Biochemist: What are the two sequences?

Structural biologist: The target is ATP synthase subunit F from Bacillota: MKMYLISDNIDTQIGMRLVGIDGCVAHDSETITAEIKKAVNDPELGILIFTEKAAAMVKEYLNHLKITLHTPLIIEIPDRHGSRDIANSINNMVQESIGLKL

The starting binder is a 75-residue minibinder: NKKKEILIKQFQKQQAQFNVPAYKAAEKLFEAIDKSDDKEILKAAAEEFKKTLEPIFKKYQKSKKKLLKKLKKNQ

Predicted structure:
Amino acid sequence: MKMYLISDNIDTQIGMRLVGIDGCVAHDSETITAEIKKAVNDPELGILIFTEKAAAMVKEYLNHLKITLHTPLIIEIPDRHGSRDIANSINNMVQESIGLKL
Amino acid sequence: NKKKEILIKQFQKQQAQFNVPAYKAAEKLFEAIDKSDDKEILKAAAEEFKKTLEPIFKKYQKSKKKLLKKLKKNQ
């Protein structure tokens, strides 16, 4: 199963490369969008991975792709060395899945 | 058309359920990378991460296949 990372930072990209997951570093919505278009044109790509910050820059576009594409599965991961607000990030994901925001 | 909209919205609401376990698996992977430079430990962490994501991807594909099948019935 092929995976690809679009990261807002070099530390996450390096970490994923150490474990054999290819990726790129992109710092703005235009570059991220270009990388997405390349990735979704790869028929062997199973999972497209974003850091939360990279996903936030293209949130509406990603929400559209999550519905319209058969593949890849689009997921978001924590920053490698970033803030440890992981519980809040998970809570937000759960609230969005059931339509509740507190 | 109304039934199609309901099915798509149900799939949208389920998207985070694929992401929560993947998000947690990535946290564990980075903890392992930050603790060790040992090639065998990194290999084991990478295998564990991929093993965790494989069933998540299979559930995603199954859910998408069901959605497409239901949409075809409502042509």

Biochemist: Where does it sit?

Structural biologist: Its first helix lies across the target's Ile75, Ile77, Pro78, Ile90 and Met93, reaching Val19 and Arg80. Its second covers target Met1, Ile47 and the stretch from Lys66 to Leu73. All structures and outcomes here are computed predictions, untested by experiment.

Biochemist: The first trial edits the binder with Ala26Leu and Phe30Ser. What do the original residues touch?

Structural biologist: From helix one, Ala26 meets target Ile77 and Pro78, and Phe30 meets target Thr12, Met16, Ile77 and Arg80. The predicted effect is strongly negative, so the start remains the current lead. No reliable binding pose emerges. Leucine may crowd a tight spot, serine may leave a hydrophobic patch bare, or both.

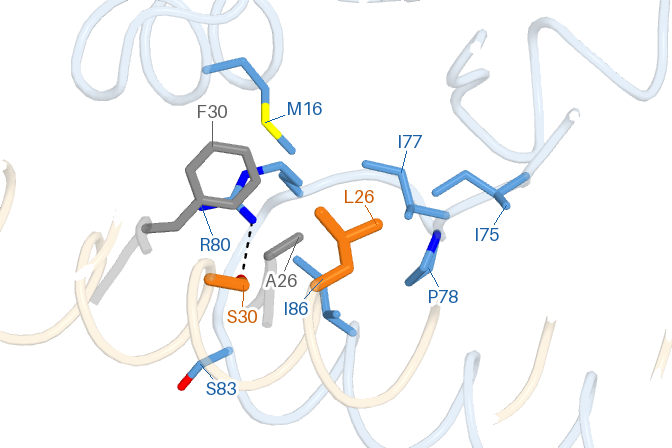
Ala26Leu and Phe30Ser near target Met16, Ile77, Pro78 and Arg80, with old side chains gray, new ones orange and target residues blue. Throughout, dashed lines are the polar contacts of just the one model drawn; the text goes by what most predictions agree on, which may be fewer bonds.

Biochemist: What about Tyr60His, in helix two?

Structural biologist: Tyr60 hydrogen-bonds to the target backbone at Leu69 and His70 and rests on Pro72 and Leu73. The score is essentially unchanged, and tyrosine stays. Histidine retains only Leu73, so those bonds seem dispensable.

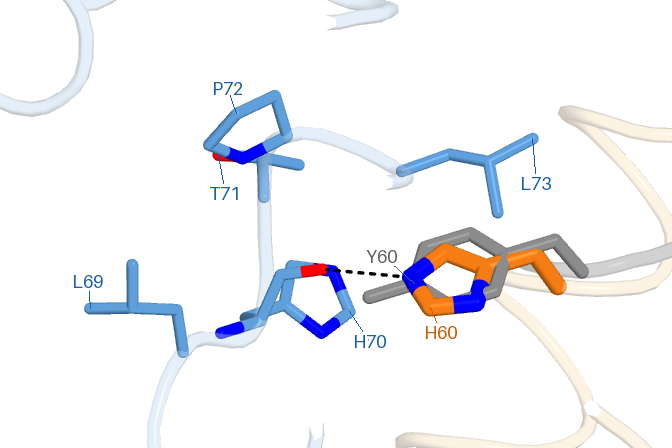
Tyr60His beside target Leu69, His70, Pro72 and Leu73.

Biochemist: And Tyr23Ile with Phe57Leu?

Structural biologist: Tyr23 hydrogen-bonds to target Glu52 and Ser89 amid Ile77, Pro78, Ile86, Ile90 and Met93. Phe57 covers target Met1, Gly46 and Ile47. This design is predicted to bind more weakly and is dropped. Leu57 keeps those partners, but Ile23 loses the hydrogen bonds and much of the packing, making it the likelier cause.

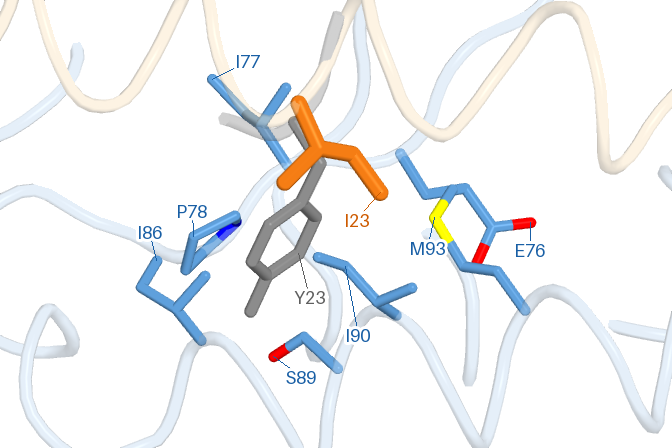
Tyr23Ile among target Ile77, Pro78, Ser89, Ile90 and Met93.

Biochemist: What does Asp34Asn do?

Structural biologist: Asp34, late in helix one, forms a salt bridge with target Arg80. The modelled interaction gets stronger, and this becomes the current lead. Asn34 hydrogen-bonds to both the side chain and backbone of Arg80, while binder Phe30 gains target Asp79. An amide can donate as well as accept hydrogen bonds, which may suit this loop better than a charge.

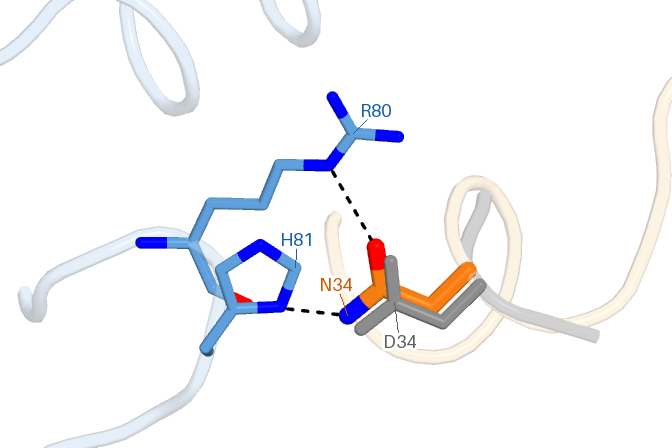
Asp34Asn next to target Arg80 and His81.

Biochemist: Next, Ala46Gly and Gln61Leu?

Structural biologist: Both are in helix two, where Ala46 leans on target Val19 and Gln61 has no consistent partner. The pair is superior by the score and joins the current lead. Gly46 only grazes Val19, and Leu61 only brushes target His70 and Thr71, though helix one gains target Glu96 and Leu102. The binder may settle differently, but neither edit can be credited alone.

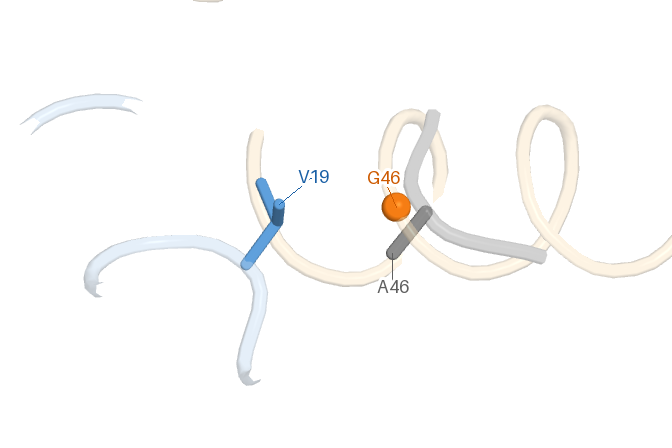
Ala46Gly beside target Val19.

Biochemist: How does Gln15His fare?

Structural biologist: Gln15, in helix one, hydrogen-bonds to target Lys66 and the backbone of Met93, against which it also packs. The predicted effect is neutral, so glutamine remains. Histidine lies against target Ile90 and Met93, perhaps offsetting lost bonds with packing.

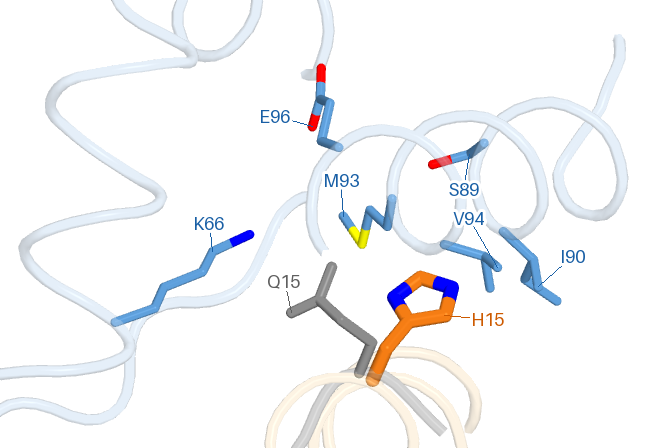
Gln15His near target Lys66, Ile90 and Met93.

Biochemist: And Phe57Leu alone?

Structural biologist: In the current lead, Phe57 touches target Met1, Gly46, Ile47 and Thr71. The modelled interaction holds steady, and the edit is not kept. Leucine preserves all but Thr71, so a ring seems unnecessary. That further implicates Tyr23Ile in the earlier pair.

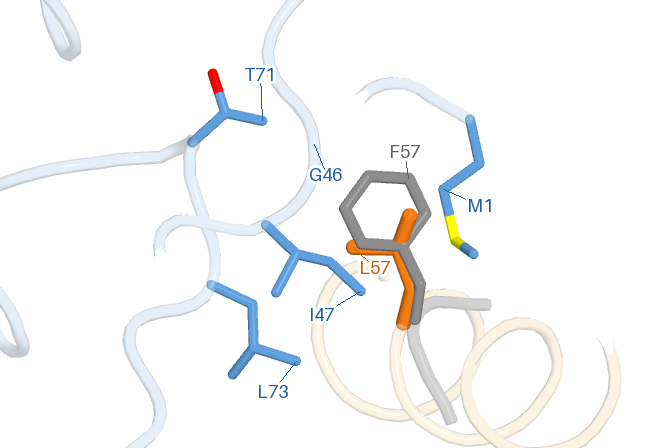
Phe57Leu against target Met1, Gly46, Ile47 and Thr71.

Biochemist: What happens with Glu54Tyr?

Structural biologist: Glu54, in helix two, rests against target Met1. The score is about level, leaving the current lead in place. Tyrosine scarcely reaches Met1, so its ring apparently finds little to cover.

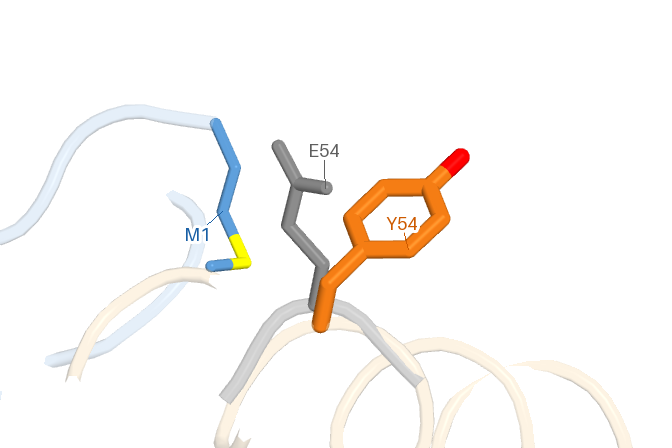
Glu54Tyr near target Met1.

Biochemist: And Lys28Ile?

Structural biologist: Lys28, in helix one, makes no lasting contact with the target. Predicted binding is much the same, and lysine stays. Isoleucine finds no partner either, presumably lying outside the interface.

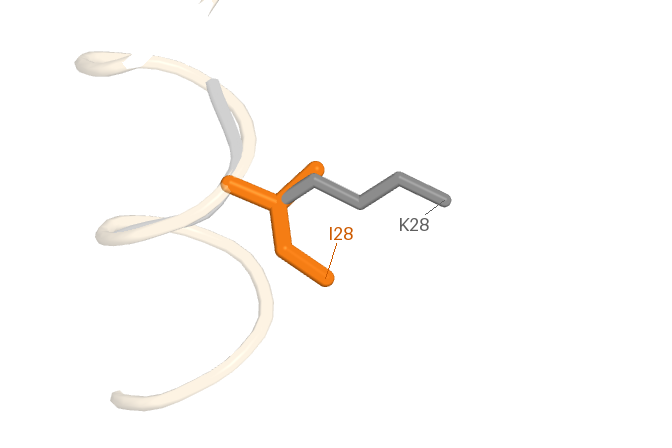
Lys28Ile, with no target residue close enough to draw.

Biochemist: What about Leu7Ile together with Tyr60His?

Structural biologist: Leu7, early in helix one, touches target Ile67 and Leu102. Tyr60 bonds to the target backbone at Leu69 and His70 and packs against His70 and Leu73. The predicted effect is negligible, and neither is adopted. Ile7 loses its partners and His60 holds only Leu73, suggesting the lost contacts contribute little.

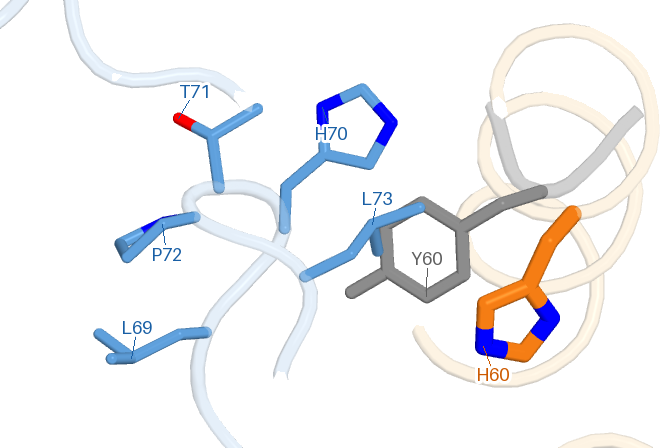
Tyr60His alongside target Leu69, His70 and Leu73.

Biochemist: Then Gln12Met and Glu27Val?

Structural biologist: In helix one, Gln12 hydrogen-bonds to target Ser97, and Glu27 lies against target Ile86. This variant ties with the current lead by the score and is set aside. Met12 reaches target Lys66 and Ile67, and Val27 adds target Pro78. The added packing may merely balance contacts lost near the binder's N-terminus.

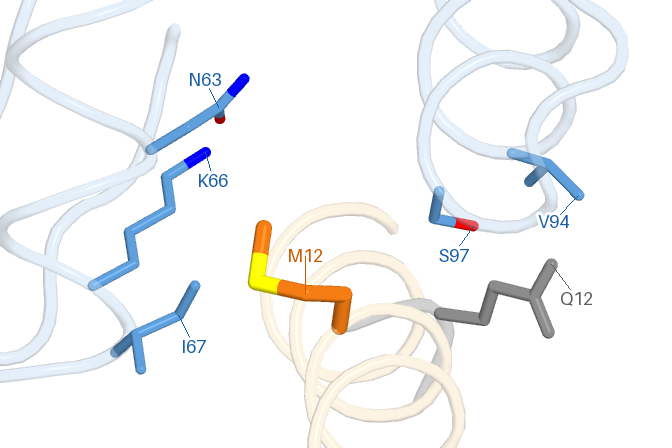
Gln12Met near target Lys66, Ile67 and Ser97.

Biochemist: How about Asn19Phe with Phe30Tyr?

Structural biologist: Asn19, midway along helix one, touches target Ile75 and Met93 and hydrogen-bonds to the backbone of Glu76. Phe30 sits among target Thr12, Met16, Ile77, Asp79 and Arg80. The modelled interaction gets much weaker, and both are discarded. Phe19 shifts toward target Lys66 and Leu73, losing the backbone bond. Tyr30 gains a bond to the backbone of target Pro78 but loses Thr12. I suspect Phe19, which cannot satisfy the strand's polar backbone, though neither edit is isolated.

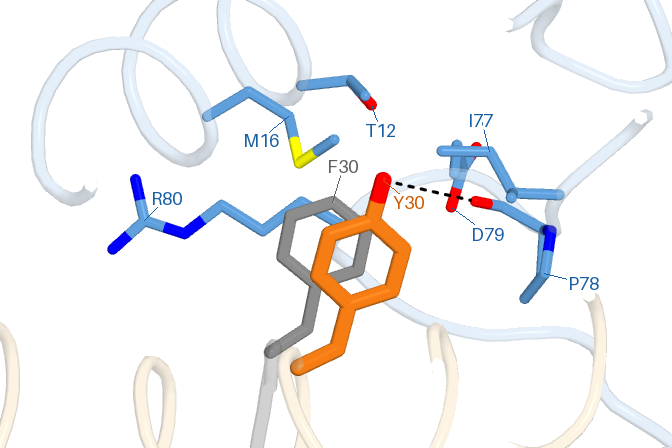
Phe30Tyr among target Thr12, Met16, Ile77, Pro78 and Arg80.

Biochemist: What do Gln12Arg, Asn19Tyr, Leu29Gln and Glu54Gln do together?

Structural biologist: Gln12 bonds to target Ser97, and Asn19 to the Glu76 backbone. Leu29 touches target Val19, and Glu54 target Met1. The result is far inferior by the score, so the current lead stands. Tyr19 meets target Lys66 and Ile75 without the backbone bond, Gln29 leaves Val19, and Arg12 and Gln54 hardly touch the target. A ring at binder position 19 is common to this trial and the previous one, which is suggestive, although other edits could contribute.

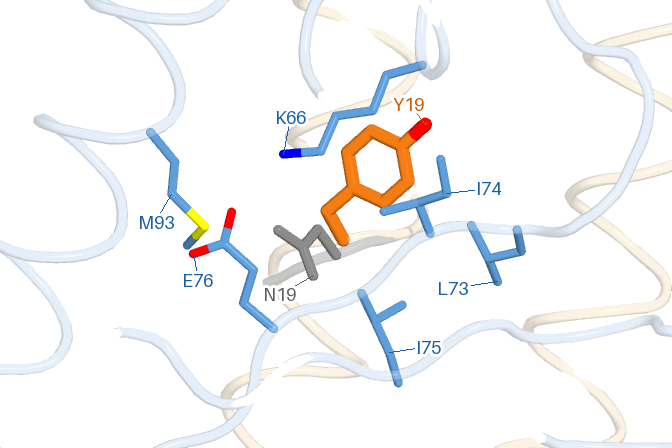
Asn19Tyr near target Lys66, Ile75, Glu76 and Met93.

Biochemist: And Glu54Gln by itself?

Structural biologist: Glu54 again starts against target Met1. Predicted binding barely moves, and glutamate is retained. Glutamine only skims Met1, so that contact seems minor, and the previous loss probably comes from the other edits.

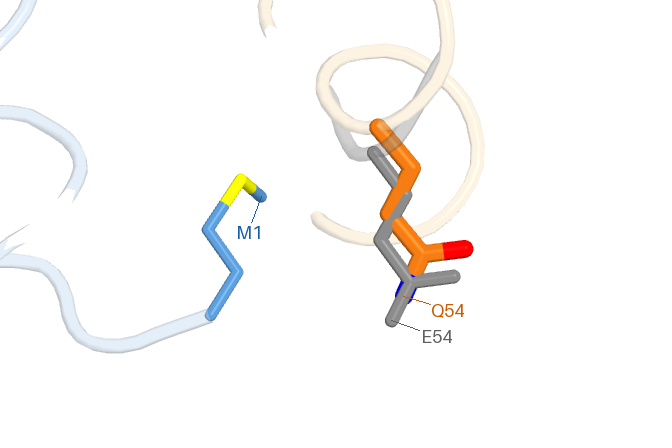
Glu54Gln beside target Met1.

Biochemist: What about Phe18Ile, Ile33Gln, Ile56Leu and Lys66Glu?

Structural biologist: In helix one, Phe18 touches target Leu73, and Ile33 target Gly15 and Val19. In helix two, Ile56 grazes Leu73, while the binder's Lys66 has no regular partner. This design is predicted to bind more tightly and becomes the current lead. Gln33 hydrogen-bonds to the Gly15 backbone, Ile18 and Leu56 keep similar contacts, and Glu66 stays unengaged. Binder Lys13 also gains target Ser97 and Gly99. The new bond is a plausible reason, but the credit belongs to the set.

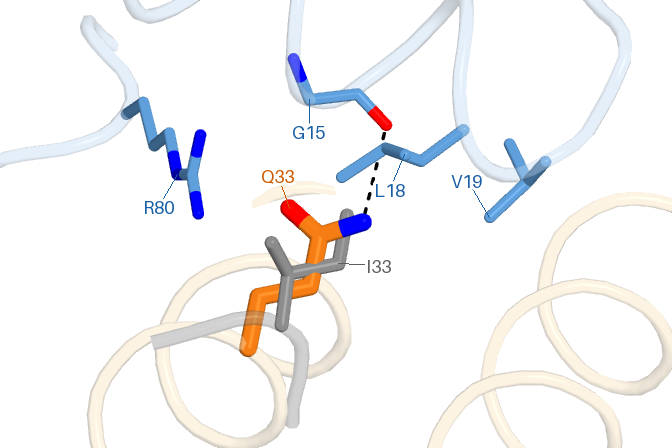
Ile33Gln by target Gly15, Leu18 and Val19.

Biochemist: What does Leu68Phe bring?

Structural biologist: Leu68, late in helix two, lightly brushes target His70. The predicted effect is neutral, so leucine stays. Phenylalanine spreads over target Thr68, Leu69 and His70, and the contacts don't explain why that brings no gain.

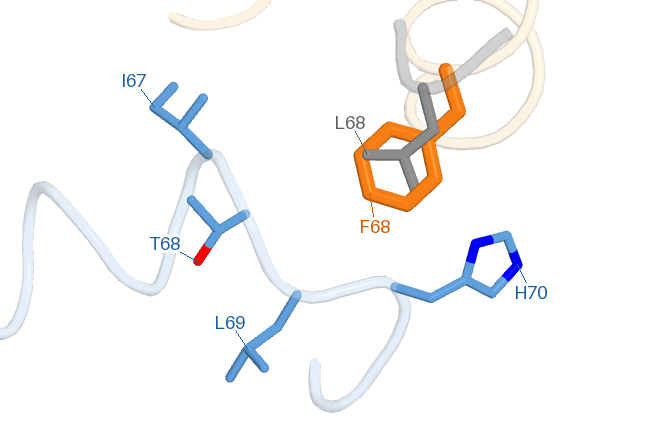
Leu68Phe near target Thr68, Leu69 and His70.

Biochemist: And Tyr60His combined with Leu68Phe?

Structural biologist: Tyr60 now bonds to the target backbone at His70 and Pro72, packing against both and Leu73, while Leu68 skims His70. The modelled interaction is comparable, and neither edit is carried forward. His60 keeps the His70 bond and the Leu73 contact, and Phe68 rests on His70. This edge again appears tolerant.

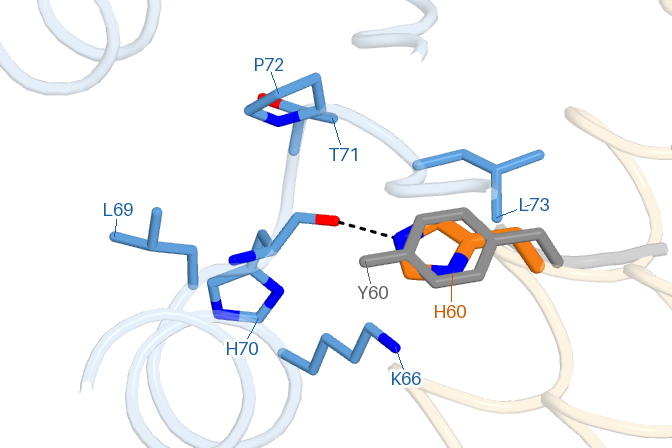
Tyr60His beside target His70, Pro72 and Leu73.

Biochemist: Which design is best overall?

Structural biologist: The one carrying Phe18Ile, Ile33Gln, Asp34Asn, Ala46Gly, Ile56Leu, Gln61Leu and Lys66Glu. It is far superior to the start by the score, with a confidently predicted interface: NKKKEILIKQFQKQQAQINVPAYKAAEKLFEAQNKSDDKEILKAAGEEFKKTLEPLFKKYLKSKKELLKKLKKNQ

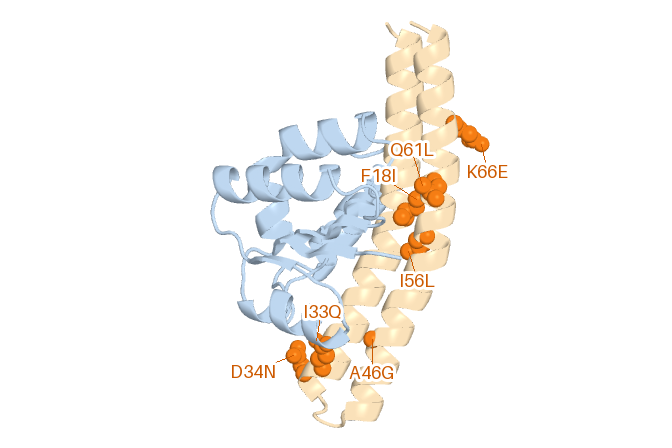
The final complex, with the target pale blue, the binder pale orange and side chains that differ from the start as orange spheres.

Biochemist: So what does this target want from a binder?

Structural biologist: The predictions favor a helix one with Asn19 bonding to the target's Glu76 backbone, Tyr23 combining hydrophobic packing with a bond to target Glu52, small Ala26 against target Ile77 and Pro78, and aromatic Phe30 over target Met16. Beyond these, they favor neutral amides that reach the target backbone: Asn34 at Arg80 and, less certainly, Gln33 at Gly15.

Helix two supplies hydrophobic cover through Phe49, Leu53 and either phenylalanine or leucine at 57, while tyrosine or histidine at 60 meets target Leu73. Extra hydrophobic surface at binder positions 28, 54 or 68 brings no predicted gain. The edits to avoid, all judged from combinations, are rings at 19, isoleucine at 23, and leucine at 26 paired with serine at 30.